# Changes to a minibinder against a CheW-like protein

The target is a CheW-like domain-containing protein from Cyanobacteriota.

Target sequence: MLFYPTYVPTMQFLSFSLIDENQFILPGSNLAEVLSLDPIEISPIPDMHPSVMGVCNWRGQVLWVVDLAYILGFGAFFSQGLSYPKYSVIVIRSQGKFLGLAVRKMGSFVGYEALELQPAPTILNPQMQVLSSCLKGQIASPQGKKMLVLDADAIVNFLGQRSQHY

Starting binder sequence: SREEAARRAMEELRKLLEKIKKSKDSQAHFENLIRILSKYLNKDQVALTIDILGAFPEEELARAVENLFKAILRVFERR

Predicted structure:
Amino acid sequence: MLFYPTYVPTMQFLSFSLIDENQFILPGSNLAEVLSLDPIEISPIPDMHPSVMGVCNWRGQVLWVVDLAYILGFGAFFSQGLSYPKYSVIVIRSQGKFLGLAVRKMGSFVGYEALELQPAPTILNPQMQVLSSCLKGQIASPQGKKMLVLDADAIVNFLGQRSQHY
Amino acid sequence: SREEAARRAMEELRKLLEKIKKSKDSQAHFENLIRILSKYLNKDQVALTIDILGAFPEEELARAVENLFKAILRVFERR
């Protein structure tokens, strides 16, 4: 008879922010790399969806880079003509695909147990319904702060569907 | 070199785009597009690129592909 384990493995997450007070976390299983890119390293592509910032060279291959705040309904963060000295980009791996997510600020790696995952919060703002569909749930930090768990698969799926209808 | 391969792939792409612009049914060139893309992208990146390009109407696909490859060329030839 197999003996069941008595513990739940700790999962690693990368924390980051998009707009002000929201704290997001990405499961480490979806994380390929974190980048700090000069704006010149991202080559824009005319007539793409506004959330598509362009492409860059990542490890000798093409990487699509998108404005995650725009995708989630917070509005255009990087495409409003503002100049930044560096772009913070999270390279996610999902469904056998790599995608660069531009974010406002990188945080730290944090550990949580899988059993701590709670249902995603109710989002009442109609303009934020994409955010609602792109969360796996939330986790309360030991200090009680809510951390929104990003669904990398949902983001990749949305990008393909949204480009079709734009 | 990778840059030389990129230039040859760009020339092949330009010829393909001329055919697509002349044809209202551009789906027949899809296999050649995948072959050219595979010179720059690994399997995983080709899949995502096809999903994004596949969202375009057929009459806009040639322009979208051309814009993409111009952007790729700039990325790999930047000094």

All structures and binding effects described here, however plausible, are computed rather than measured.

## L48Y

Leu48, in the binder's third helix, rests against target Trp64 and Leu99. How does tyrosine fare in its place?

It is predicted to impair binding, so the starting design remains the parent, the best design so far. Tyr48 keeps both contacts and adds target Lys97, but its polar-tipped ring may fit this hydrophobic patch less well than leucine.

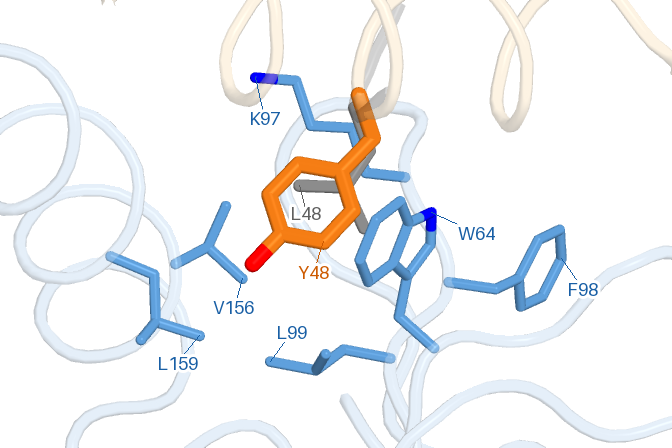
L48Y near target Trp64, Lys97 and Leu99, with the old side chain gray, the new one orange and target residues blue. These views use one predicted model apiece and draw its polar contacts as dashes; the description keeps to bonds found in a majority of the models.

## N67I

What happens when isoleucine replaces Asn67, which extends from binder helix 4 to touch target Pro46 and hydrogen-bond to its backbone?

Predicted binding is weaker, and the change is dropped. Ile67 touches target Ile45 and Pro46, but its side chain cannot hydrogen-bond. The bonds from binder Ala71 to target Ser43 and from binder Arg74 to target Pro44 also vanish, suggesting that a small polar network is disrupted.

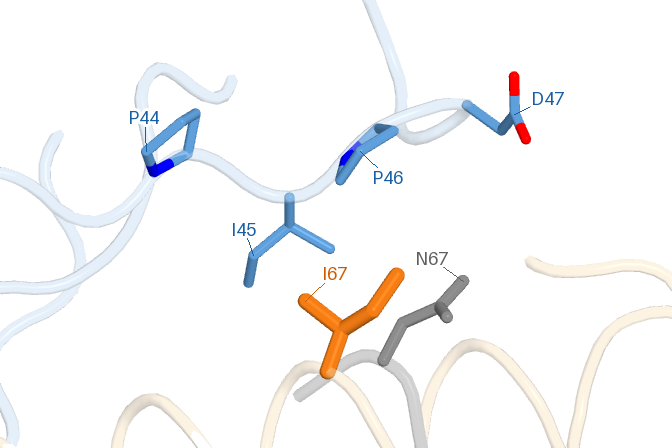
N67I beside target Pro44, Ile45, Pro46 and Asp47.

## R2E

Arg2, in binder helix 1, hydrogen-bonds to the backbone of target Gly60. Does reversing its charge with glutamate matter?

The change is predicted to be harmless, but is not kept. Glu2 makes no lasting contact with the target, so the original bond probably contributes little.

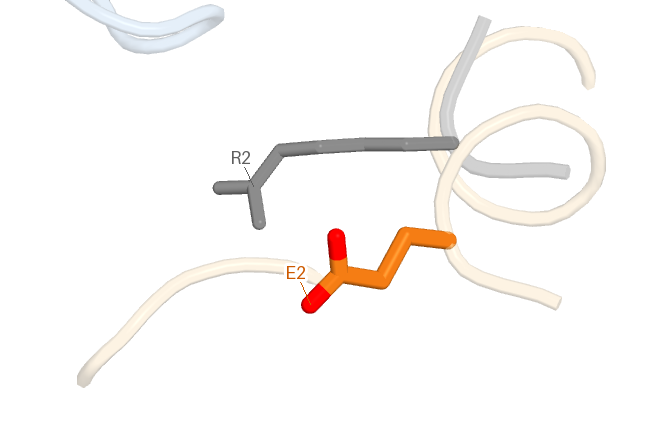
R2E, with the old binder overlaid on the new pose and no target residue close enough to draw.

## I52Q

What does glutamine do in place of Ile52, which leans on target Trp64 from binder helix 3?

It is predicted to diminish binding, and the parent stands. Gln52 still meets Trp64, but a polar amide is probably a poorer partner for that ring than a hydrocarbon side chain.

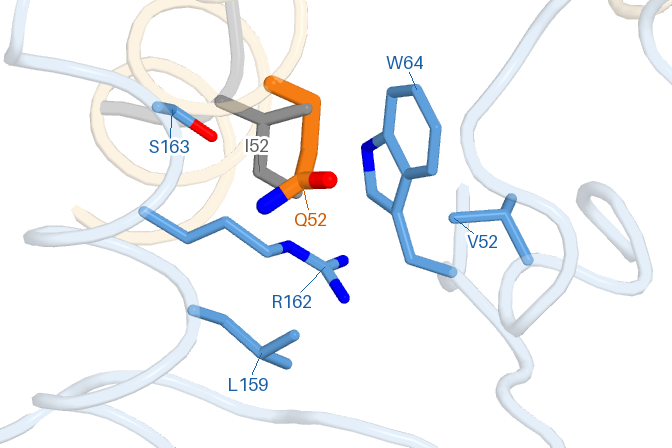
I52Q with target Val52, Trp64 and Leu159.

## V75T

Val75, in binder helix 4, lies against target Ser43, Val55, Cys56 and Asn57. How does threonine compare?

Predicted binding is about the same, and valine stays. Thr75 holds all of these contacts except Ser43, likely because it shares valine's branched shape.

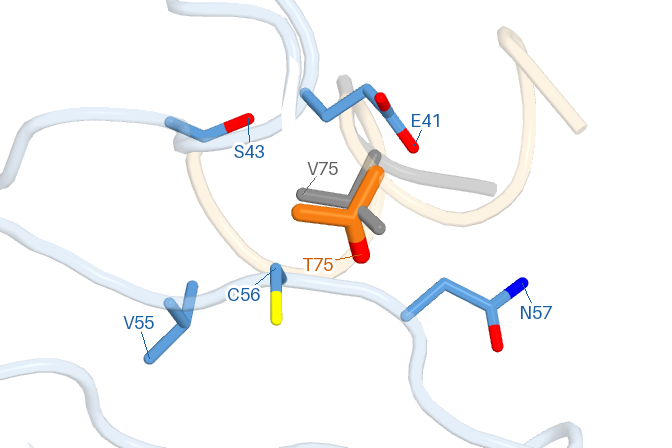
V75T with target Ser43, Val55, Cys56 and Asn57.

## D44E

Asp44, in binder helix 3, touches target Gly96 and Phe98. What comes of lengthening it to glutamate?

This is predicted to improve binding, and the variant becomes the parent. Glu44 keeps both neighbors and also reaches target Lys97. The extra methylene may bring the negative charge closer to this basic part of the target.

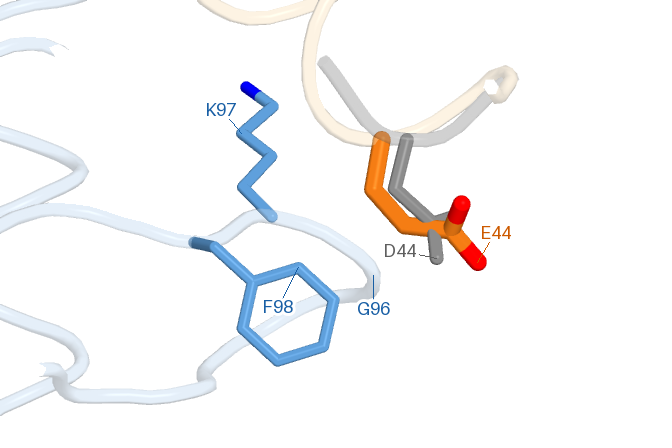
D44E next to target Gly96, Lys97 and Phe98.

## Q45F

In the new parent, Gln45 of binder helix 3 sits against target Gln61. What if it becomes phenylalanine?

The variant is predicted to bind far better and takes over as parent. Phe45 nestles against target Val62 and Trp64, while binder Phe76 loses touch with target Gly60. Covering those two hydrophobic side chains with an aromatic ring is the likely source of the gain.

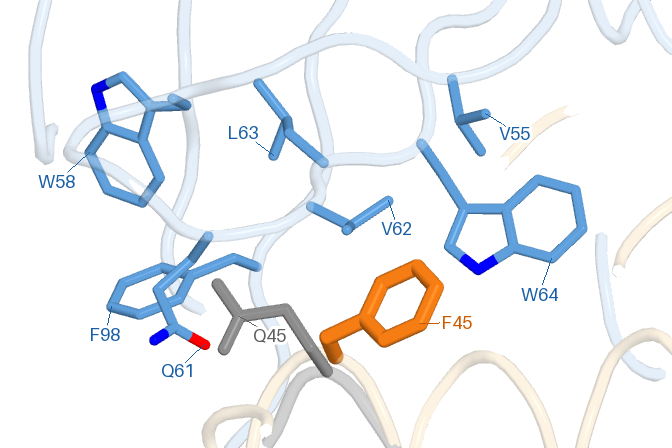
Q45F among target Gln61, Val62, Trp64 and Phe98.

## A55T

Ala55, at the end of binder helix 3, only grazes the target stretch from Leu159 to Arg162. Does threonine make a difference?

Predicted binding is essentially unchanged, and the parent keeps alanine. Thr55 hydrogen-bonds to target His49, makes a backbone hydrogen bond with Arg162, and touches Gly160 through Arg162 as well as His165. These contacts may merely repay the cost of displacing water.

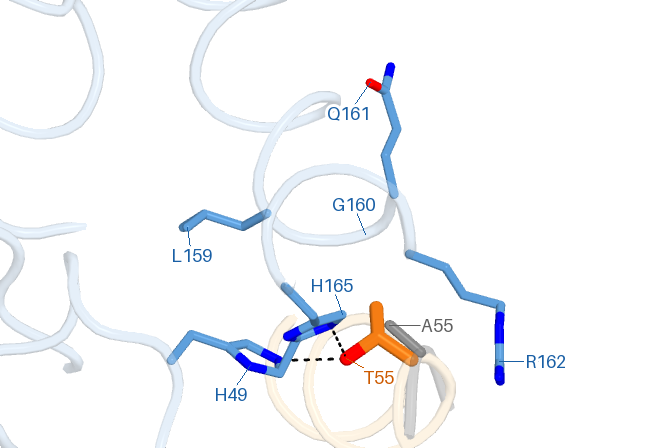
A55T with target His49, Gly160, Gln161, Arg162 and His165.

## R79S

What is the effect of shortening Arg79, the binder's last residue and one that just brushes target Asn57, to serine?

It is predicted to be harmless and is not carried forward. Ser79 also only skims Asn57, suggesting that the interface needs neither arginine's length nor its charge here.

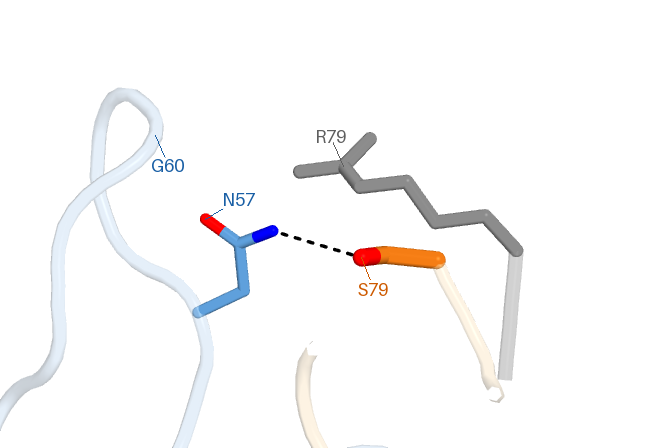
R79S near target Asn57 and Gly60.

## A55Q

How does the longer glutamine fare in place of binder Ala55, with its faint contact along target Leu159 to Arg162?

The variant is predicted to bind about as well as the parent, which stays. Gln55 lies against target Gly160 and Arg162. As with threonine, closer contact in this region seems to be worth little.

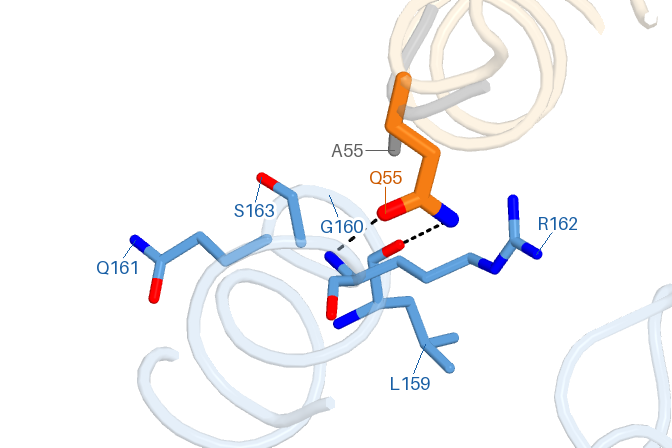
A55Q alongside target Leu159 through Ser163.

## E44V

The parent's Glu44 contacts target Gly96, Lys97 and Phe98. What follows when valine takes its place?

Predicted binding is much weaker, so glutamate remains. Val44 touches only Lys97, and binder loop residues Leu41 and Asn42 lose contacts with target Gln61, including a backbone hydrogen bond. With glutamate ahead of aspartate and valine far behind glutamate, this position appears to reward both reach and negative charge.

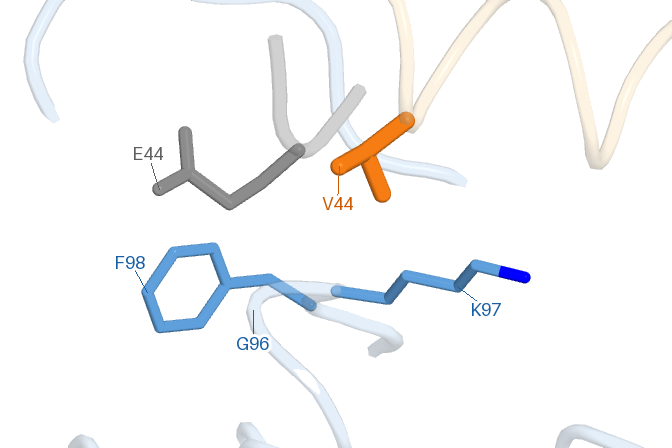
E44V facing target Gly96, Lys97 and Phe98.

## L68W

Leu68, in binder helix 4, presses on target Trp64. How does the interface respond to tryptophan there?

The change is predicted to be harmful and is set aside. Trp68 keeps Trp64 and adds target Ile45, and binder Leu53 now meets target Met48, but binder Leu41 parts from target Gln61 and Val62. The large ring may shift the binder, gaining contact on one side at the other's expense.

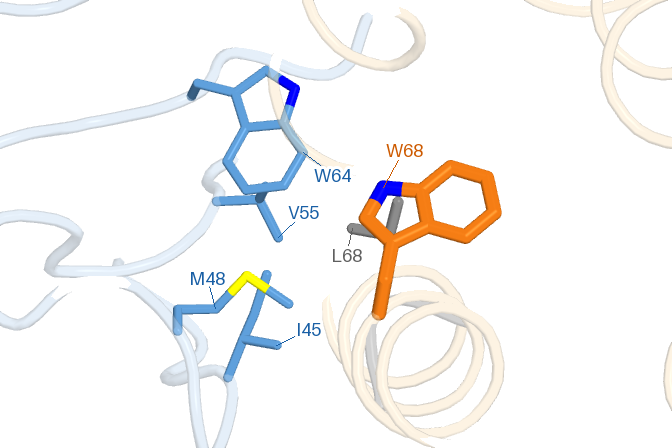
L68W among target Ile45, Met48, Val55 and Trp64.

## R79M

What about uncharged methionine in place of the binder's terminal Arg79, which scarcely reaches target Asn57?

Predicted binding stays level, and the parent is retained. Met79 makes only glancing contact with target Asn57 and Gly60. Together with the serine trial, this points to a position on the fringe of the interface.

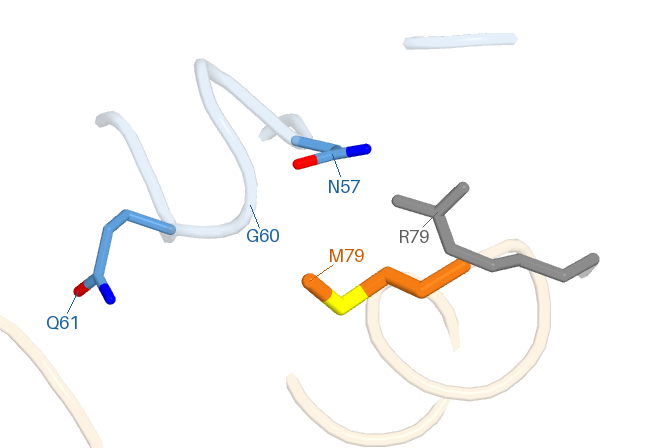
R79M near target Asn57, Gly60 and Gln61, with the old binder overlaid on the new pose.

## D51E

Asp51, in binder helix 3, forms a salt bridge with target Lys97. What does the longer glutamate do here?

It is predicted to be neutral and is not adopted. Glu51 still rests against Lys97, though without the salt bridge. The exact pairing may matter little while a negative charge stays nearby.

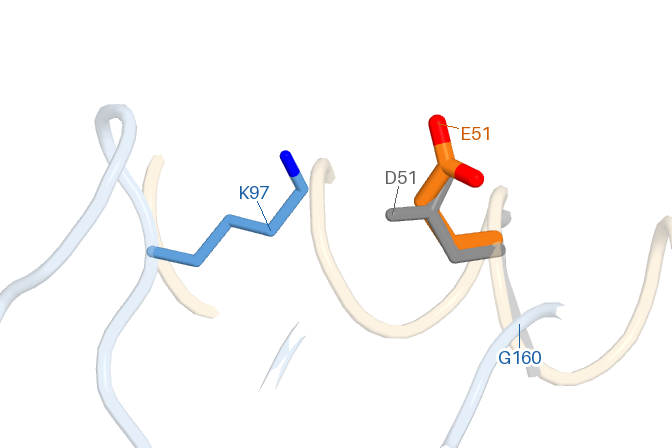
D51E with target Lys97 and Gly160.

## R63K

Arg63, in binder helix 4, makes a salt bridge with target Asp47. How does lysine compare?

There is no clear difference in predicted binding, and arginine stays. Lys63 has no persistent target contact, so the bridge seems dispensable, as ion pairs exposed to water often are.

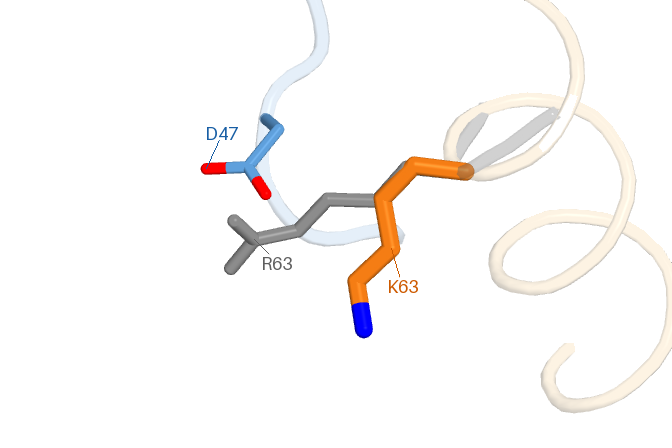
R63K near target Asp47.

## F69A

Phe69 sits in binder helix 4 without any stable contact with the target. What happens when it is trimmed to alanine?

The change is predicted to boost binding and is kept. Ala69 has no stable target contact either, so the contacts do not explain the result. Removing the ring might let the binder's helices settle differently, but that is conjecture.

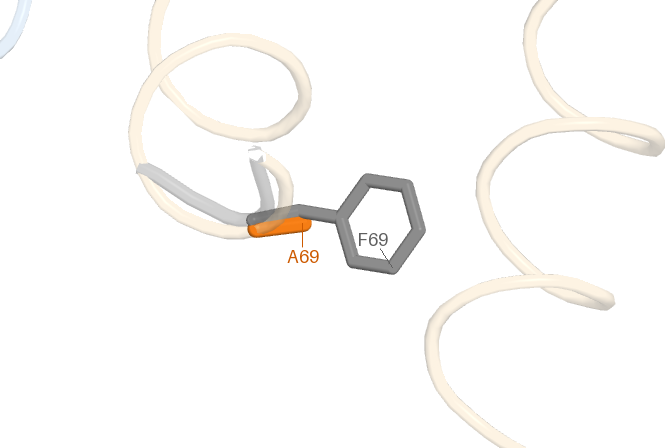
F69A, with no target residue near enough to be shown.

## D44E+Q45F+F69A

The best design overall carries D44E+Q45F+F69A. It is predicted to bind far better than the starting design, and its interface is modelled with confidence. In this complex, binder Glu44 also forms a salt bridge with target Arg93.

Final binder sequence: SREEAARRAMEELRKLLEKIKKSKDSQAHFENLIRILSKYLNKEFVALTIDILGAFPEEELARAVENLAKAILRVFERR

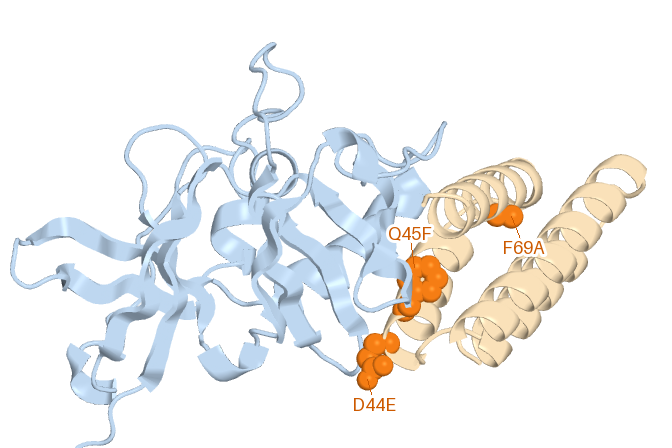
The whole final complex, with the target pale blue, the binder pale orange and the side chains of D44E+Q45F+F69A as orange spheres.

## What does this target want from a binder?

The predictions favor a closely fitted hydrophobic cover over target Val62 and Trp64. Binder Phe45 spans both, Leu48, Ile52 and Leu68 gather around Trp64, and Thr49 hydrogen-bonds to it. Binder Leu41, Ile72 and Phe76 meet Val62, although these three, like Thr49, are untested. An aromatic ring suits position 45, whereas 48, 52 and 68 do best with their aliphatic side chains among those tried.

Around this core, the predictions favor a long acidic side chain at binder position 44, near target Arg93 and Lys97, and a hydrogen-bond donor such as asparagine at 67, facing the backbone of target Pro46. They also prefer alanine to phenylalanine at binder position 69, for reasons that remain unclear. Binder positions 2, 51, 55, 63, 75 and 79 tolerate the changes tried without benefiting from them.

The binder choices to avoid, by the same predictions, are bulky aromatics at 48 and 68, a polar amide at 52, and branched hydrophobic residues at 44 and 67.